Fitting a minibinder to a Granulicella DUF1795 protein

This site on the DUF1795 domain-containing protein from Granulicella mixes several kinds of chemistry. A helix presents leucines and tyrosine, while nearby strands and loops interleave hydrophobic side chains with polar and charged ones. A binder has to cover the greasy surface without leaving polar groups stripped of both water and partners.

Target sequence: MEQFETVGNWRITVLPKGWSYIAGFGIRQDLPDSGSTPANVSLREDQLEGKDTLSTYIQAQSKLLGQYLDSPRMAGPQPISFPKAEEASLFLVRHAPDAAGPMLHAQTYVRFGRWVGIVTLTTPDSALKAVRPDYDTFLKGLQVVSEQGGAGQNATEGLR

Starting minibinder, 64 residues: MKERKRRERLFLTFVLPSGQESLPIFIDITIDITEKDGKITKDITTLYFYLDGSVKEEERIEKE

Here is the predicted structure of the unmutated complex.
Amino acid sequence: MEQFETVGNWRITVLPKGWSYIAGFGIRQDLPDSGSTPANVSLREDQLEGKDTLSTYIQAQSKLLGQYLDSPRMAGPQPISFPKAEEASLFLVRHAPDAAGPMLHAQTYVRFGRWVGIVTLTTPDSALKAVRPDYDTFLKGLQVVSEQGGAGQNATEGLR
Amino acid sequence: MKERKRRERLFLTFVLPSGQESLPIFIDITIDITEKDGKITKDITTLYFYLDGSVKEEERIEKE
Repeated sequence: MEQFETVGNWRITVLPKGWSYIAGFGIRQDLPDSGSTPANVSLREDQLEGKDTLSTYIQAQSKLLGQYLDSPRMAGPQPISFPKAEEASLFLVRHAPDAAGPMLHAQTYVRFGRWVGIVTLTTPDSALKAVRPDYDTFLKGLQVVSEQGGAGQNATEGLR
Repeated sequence: MKERKRRERLFLTFVLPSGQESLPIFIDITIDITEKDGKITKDITTLYFYLDGSVKEEERIEKE
């Protein structure tokens, strides 16, 4: 099993060249030049509560984003595939903070039962084309440590 | 008396230009919402994550 880092139940198996792990967060570009704005990828997780579905969860997220960001433009959610996920959706948020210029948050929501994973690429909009191949590489290696990874709770040797 | 509770989470990620690494890269906001007798109370916990791996926590209460 090839594992490099974990963030909660996320497992990172591929680190794109020129990116670094940040403990408890995800990964960030290594752009040392003083005029640059490194992109990053955050890895978060949550639980669906009550009667929430992935759709209503994303809807609530979009409402909160509209409250916290200045005049965001949102696209989606768009159903997509993610390995072994019961469902997944892509949600895009664009805004232009005064000091930072146009930014994109590309959110991938995945669901396993009541568990929800949120992968967010945050990048200057102008850098998206250059960042996209690295992000695609990262996503190909990104895994969720399911109940199968929960220390063998489903296996014969006392995994439960 | 009727009391309803729910939780909302919001994850805000920032880009940090070179030289601003003392600012948080990521904010994790938990909003615990209680509605009682038509009044809404929000207990908001904000975690600030930094590039060096440190985390700061703030809490505030809002009533409506």

All structures and binding effects here are model predictions, so experiments might show something different. Mutations are always in the binder, and each variant is compared with the baseline, the best design up to that point.

1. Verdict on Arg7→Phe? Strongly detrimental, by prediction. Arg7, on the binder's first strand, only grazes target Glu49, and with Phe the binder cannot be placed reliably. Losing a positive charge near that acid may matter, but so slight a contact hardly explains the size of the loss.

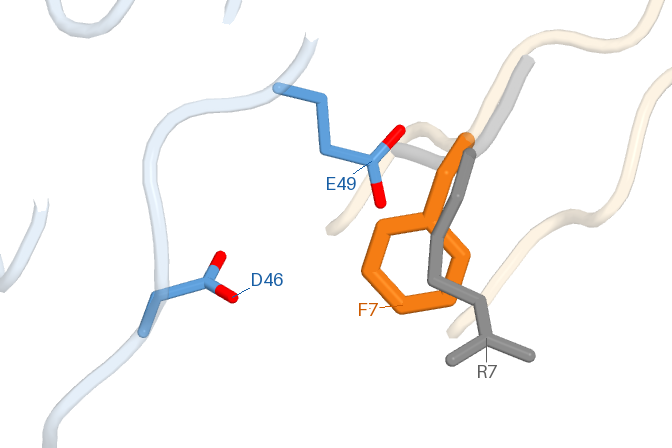
Arg7→Phe laid onto the earlier design's pose near target Asp46 and Glu49, with the old side chain gray, the new one orange and target residues blue. The close-ups each come from a single predicted structure, whose polar contacts are dashed; the text counts only contacts that most of the models share.

2. Is it true that Thr13→Glu + Ile25→Val would leave binding unaffected? No, predicted binding drops. In the baseline, Thr13 on the first strand hydrogen-bonds to target Ser42 and rests against Phe25 and Thr122, while Ile25 on the second strand meets target Phe25, Arg28 and Asn40. The variant's binding mode is uncertain. Burying a charge and trimming a hydrophobic side chain could each be costly.

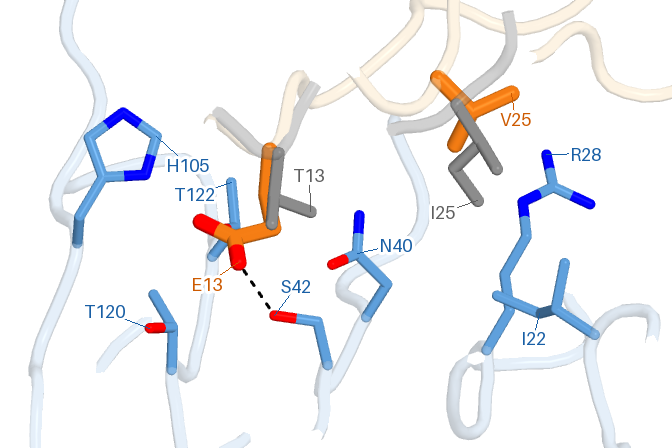
Thr13→Glu + Ile25→Val, with target Arg28, Asn40, Ser42 and Thr122.

3. What's the verdict on Leu10→Phe? Unfavourable, with much weaker predicted binding. Leu10, on the first strand, nestles against Leu64, Leu65 and Tyr68 of the target helix, and Phe yields no dependable complex. Both residues are hydrophobic, which suggests that shape matters here.

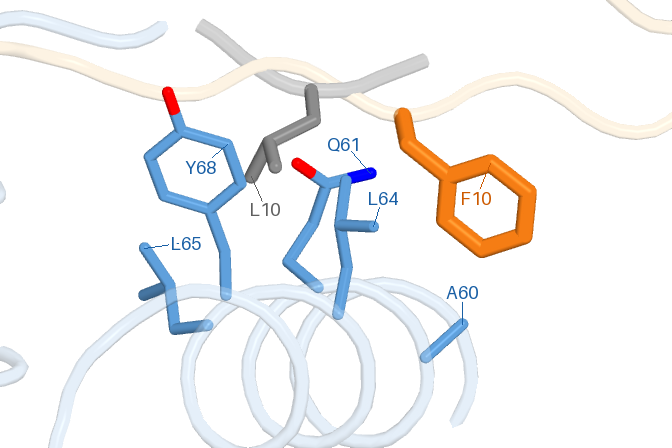
Leu10→Phe beside target Gln61, Leu64, Leu65 and Tyr68.

4. What would you expect Ser18→Asn to do to binding, if anything? Probably strengthen it, according to the prediction. Ser18, in a binder loop, only brushes target Leu31, Asp33, Ser34 and Ser36. Asn forms a hydrogen bond to the backbone of Leu31, plausibly because its amide reaches farther than a serine hydroxyl. Asn18 joins the baseline.

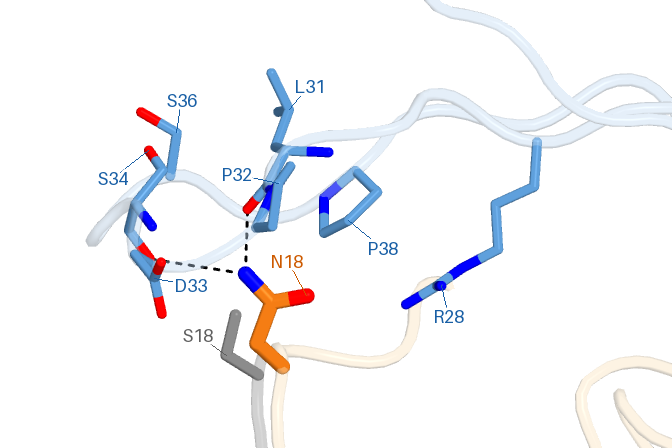
Ser18→Asn beside target Leu31, Asp33, Ser34 and Ser36.

5. Verdict on Glu8→Asp + Leu10→Gln? Predicted to be very detrimental. On the first strand, Glu8 makes glancing contact with target Leu64, while Leu10 covers the helix's hydrophobic patch. The variant has no trustworthy placement. A polar amide on that patch is the likelier culprit, though neither mutation is tested alone.

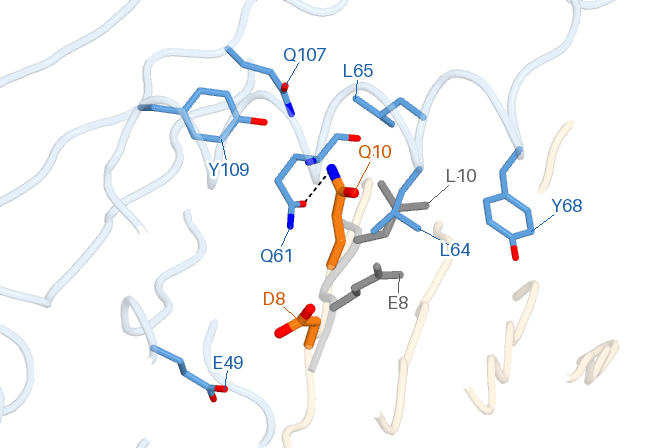
Glu8→Asp + Leu10→Gln, with target Gln61, Leu64, Leu65 and Tyr68.

6. Is it true that Phe14→Lys + Leu16→Val would leave binding unaffected? No, predicted binding rises. Position 14 ends the first strand and position 16 lies in the following loop. Their backbone hydrogen bonds, to target Asn40 and Arg28 respectively, persist, and binder Thr13 gains packing against target Ser42. The strand may settle better, but the contacts do not show which mutation helps. Both enter the baseline.

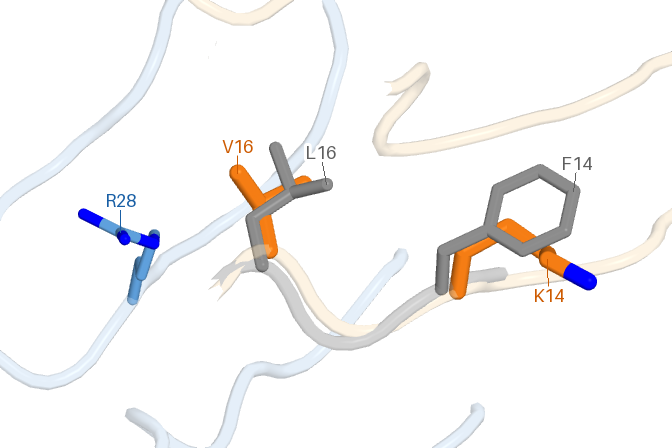
Phe14→Lys + Leu16→Val, with target Arg28.

7. What's the verdict on Leu10→Phe + Phe11→Tyr? Unfavourable, with weaker modelled binding. Here Phe10 keeps leucine's contacts with the target helix. Its neighbour Phe11 lies against target Arg44, Asp46 and Ile118, whereas Tyr retains only Arg44; binder Ile25 also gains contact with target Asn40. The added hydroxyl may fit poorly, although variant 3 makes Phe10 a suspect too.

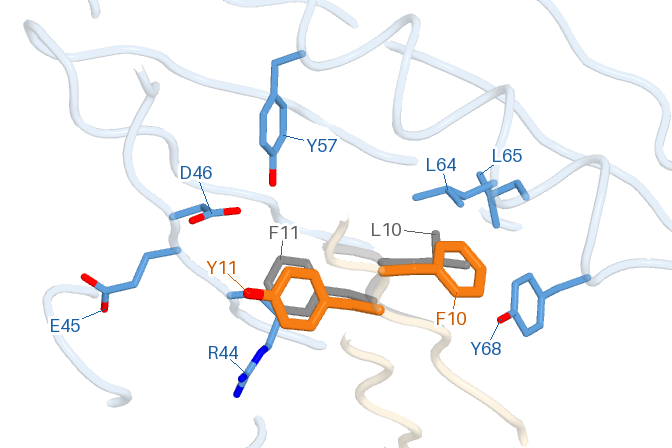
Leu10→Phe + Phe11→Tyr, with target Arg44, Asp46, Leu64, Leu65 and Tyr68.

8. What would you expect Arg7→Ile to do to binding? The prediction is that it weakens greatly. Arginine's light contact with target Glu49 gives way to a complex too uncertain to read. Two different hydrophobic replacements now fare badly, hinting that charge or polarity matters here in a way the contacts do not capture.

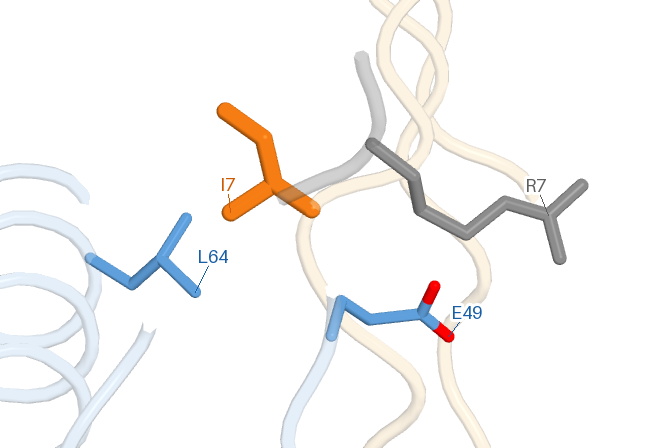
Arg7→Ile, with target Glu49 and Leu64.

9. Verdict on Leu10→Trp + Pro17→Tyr? Severely detrimental, as computed. Baseline Leu10 sits on the target helix, and Pro17 in the binder loop skims target Arg28, Thr37 and Pro38. No reliable arrangement emerges for the variant. Tryptophan may be too bulky, and removing proline may loosen the loop.

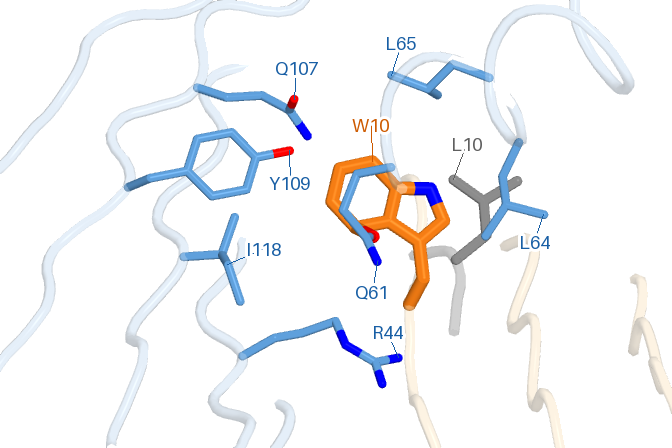
Leu10→Trp among target Gln61, Leu64, Leu65 and Ile118.

10. Is it true that Val16→Tyr + Asn18→Tyr would leave binding unaffected? No, predicted binding falls steeply. Position 16 loses its backbone hydrogen bond to target Arg28 and merely brushes Ser36, Thr37 and Pro38. Position 18 trades its bond to target Leu31 and contact with Pro38 for packing against Leu31 and Pro32 and a backbone bond with Ser36. The large rings seem to shift the loop away from more useful interactions.

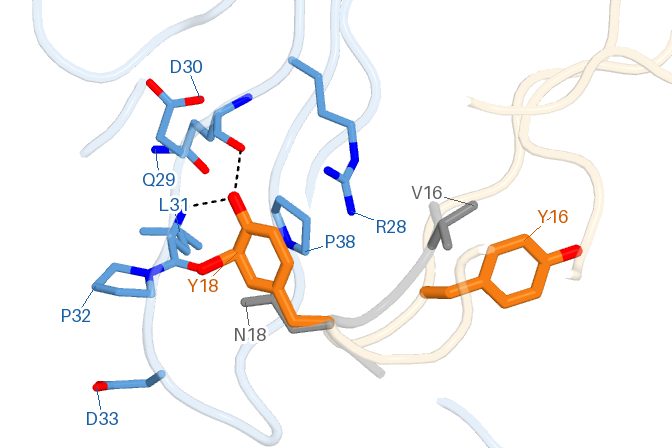
Val16→Tyr + Asn18→Tyr, with target Arg28, Leu31, Pro32 and Pro38.

11. What's the verdict on Leu10→Thr + Asn18→Met? Unfavourable, with far weaker computed binding. Thr10 hydrogen-bonds to target Gln61 and still meets Leu64, but gives up Leu65 and Tyr68. Met18 lies against target Leu31 and Pro38 without asparagine's hydrogen bond. Either the reduced coverage of the helix or the missing loop bond could account for the loss.

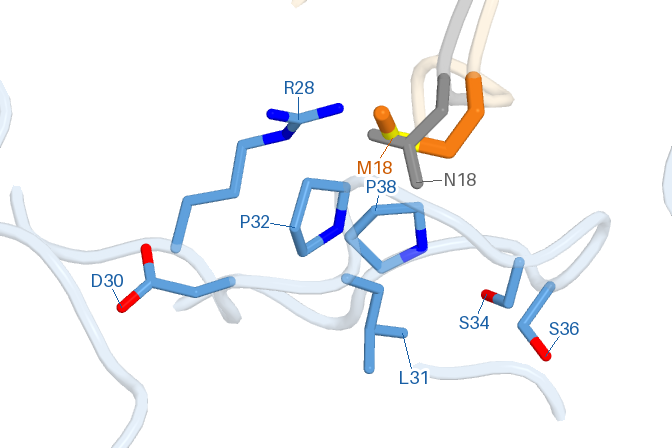
Asn18→Met beside target Leu31, Pro32, Ser36 and Pro38.

12. What would you expect Ile29→Val + Leu51→Phe to do? Probably weaken binding a great deal, the model says. Position 29, on the second strand, keeps its contact with target Tyr68, and loop position 51 now meets target Ile22 as well as Arg28. Binder Glu21 gains a salt bridge to Arg28, but binder Leu12 and Thr13 lose their packing against target Tyr68 and Ser42 respectively. The new contacts apparently cannot make up for a disturbed first strand.

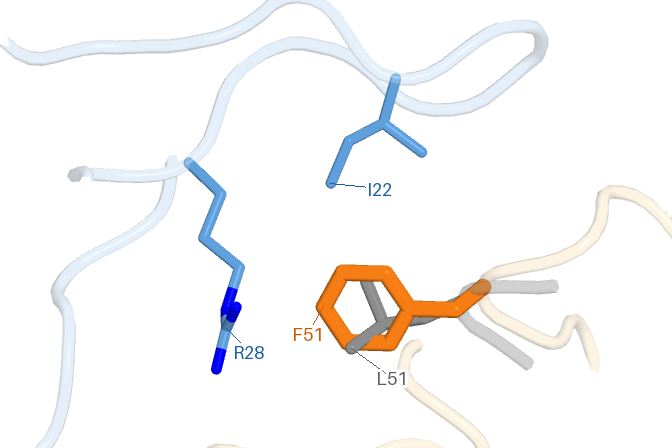
Leu51→Phe beside target Ile22 and Arg28.

13. Verdict on Phe26→Tyr? Neutral, by prediction. Either ring, projecting from the second strand, rests against target Phe25 and Arg44, and binder Ile25 picks up contact with target Asn40. The hydroxyl finds no hydrogen-bond partner on the target, which may be why little changes. The baseline keeps Phe26.

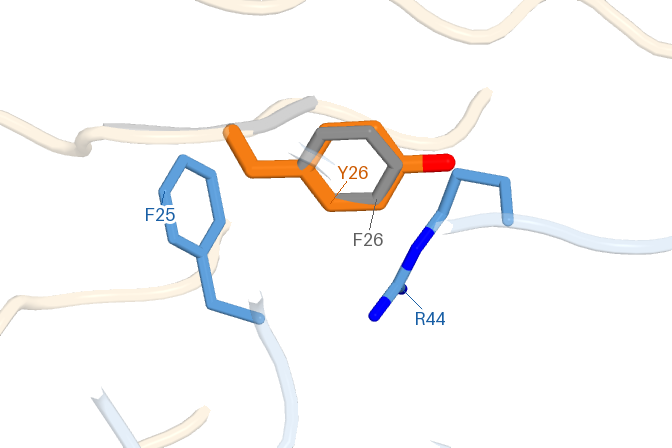
Phe26→Tyr beside target Phe25 and Arg44.

14. Is it true that Arg9→Thr + Thr13→His would leave binding unaffected? Yes, predicted binding is essentially unchanged. On the first strand, Thr9 keeps the backbone bond to target Gln61, removes a positive charge near Arg44 and hydrogen-bonds to Asp46. His13 keeps the bond to target Ser42 and contact with Thr122 and adds a bond to Thr120, but loses packing against Phe25 and Ser42. Gains and losses may cancel, and neither mutation is carried forward.

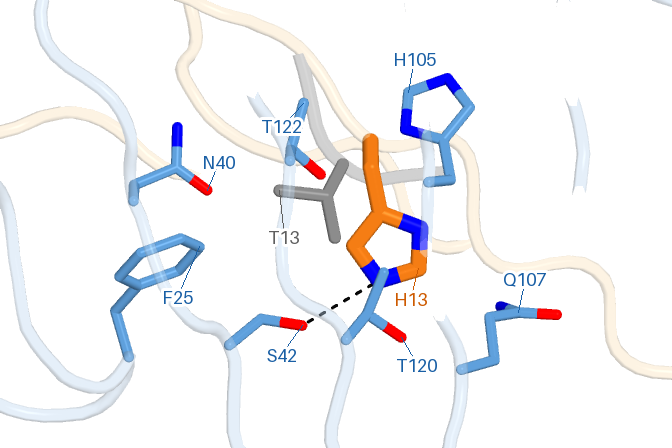
Thr13→His among target Phe25, Ser42, Thr120 and Thr122.

15. What's the verdict on Val15→Asn + Asn18→Gln? Unfavourable: modelled binding is much weaker. In the binder loop, Val15 touches target Thr37 and Met103; Asn keeps these contacts and adds hydrogen bonds to the target backbone at Pro38 and Thr122. Gln18 retains the bond to target Leu31 and adds backbone bonds with Gly35 and Ser36. These contacts do not explain the loss, though pulling an amide out of water may cost more than its new bonds repay.

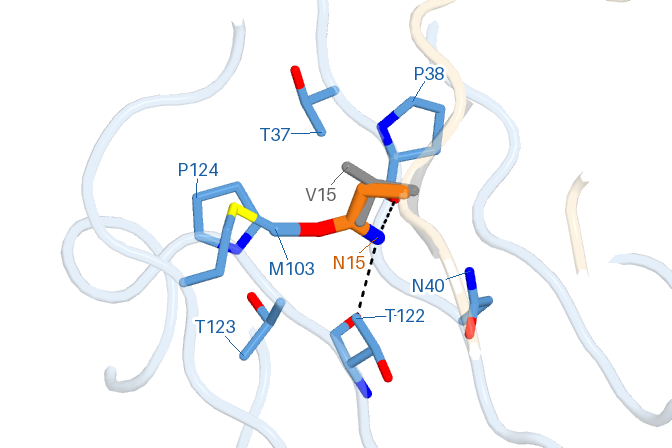
Val15→Asn among target Thr37, Pro38, Met103 and Thr122.

16. What would you expect Arg9→Asp to do to binding, if anything? It is predicted to weaken it sharply. Baseline Arg9 makes a backbone bond to target Gln61 and sits near the like charge of Arg44, so an acid might seem attractive, yet the variant cannot be positioned with confidence. Repulsion from target Asp46 is a possible reason, consistent with uncharged Thr being tolerated in variant 14.

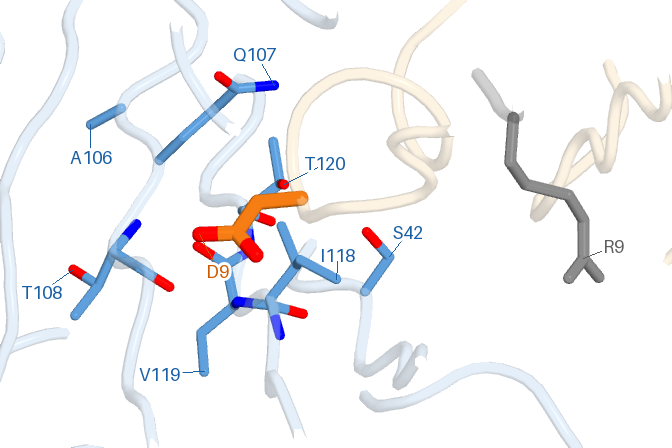
Arg9→Asp laid onto the earlier design's pose, with target Ser42, Gln107, Ile118 and Thr120.

17. Verdict on Phe26→Gln? Beneficial, by prediction. Gln preserves the ring's contacts with target Phe25 and Arg44 and adds a hydrogen bond to Ser42. Binder Asp28 now meets target Arg44, and binder Ile25 meets target Asn40, although the latter also happens in the neutral variant 13. A flexible amide seems to suit this partly polar surface better than either ring. Gln26 is kept.

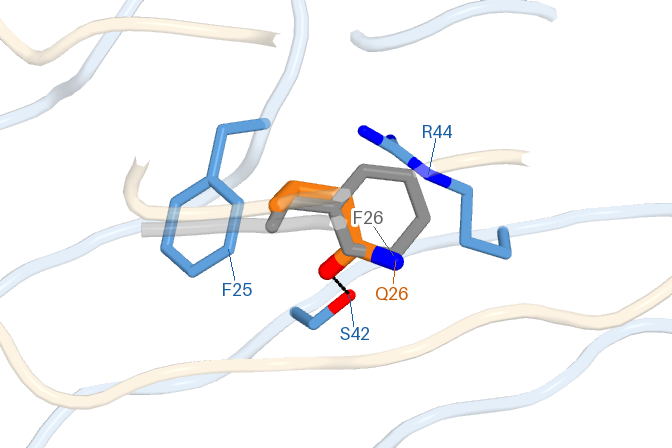
Phe26→Gln beside target Phe25, Ser42 and Arg44.

The best design overall is variant 17, which carries Phe14→Lys + Leu16→Val + Ser18→Asn + Phe26→Gln. It is predicted to bind far better than the start, with a confidently modelled interface.

Final sequence: MKERKRRERLFLTKVVPNGQESLPIQIDITIDITEKDGKITKDITTLYFYLDGSVKEEERIEKE

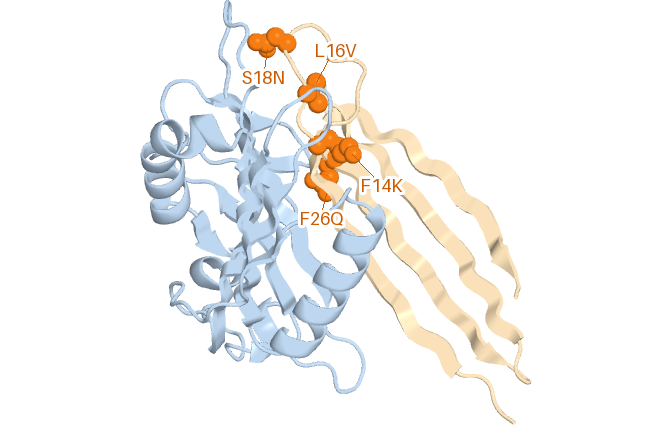
The whole final complex, with the target pale blue, the binder pale orange and side chains that differ from the start as orange spheres.

What, then, does this target want from a binder? The predictions favour an interface carried by the first strand and the loop after it. Binder Leu10 and Leu12, helped by Ile29, cover the target helix, Phe11 reaches target Arg44 and Ile118, and Val15 meets target Thr37 and Met103. Leucine is the preferred fit at position 10, since every variant with an aromatic or polar replacement fares worse, though only Phe is tested alone.

Around that hydrophobic core, the predictions favour well-placed, uncharged polar groups: Thr13 and Gln26 bonding to target Ser42, and Asn18 bonding to the backbone of target Leu31. Positions 14 and 16 hold target Asn40 and Arg28 through backbone bonds, with Lys and Val favoured as a pair. Arginine is worth keeping at position 7 and serves at position 9, where it forms a salt bridge with target Asp46 in the final model.

The predictions argue against hydrophobic residues at position 7 and an acid at position 9. Less certainly, because the mutations come in pairs, they also disfavour an acid at position 13, a polar residue at position 15 and bulky rings at positions 16 to 18. Extra contacts alone are a poor guide, as several variants gain them and still lose predicted binding.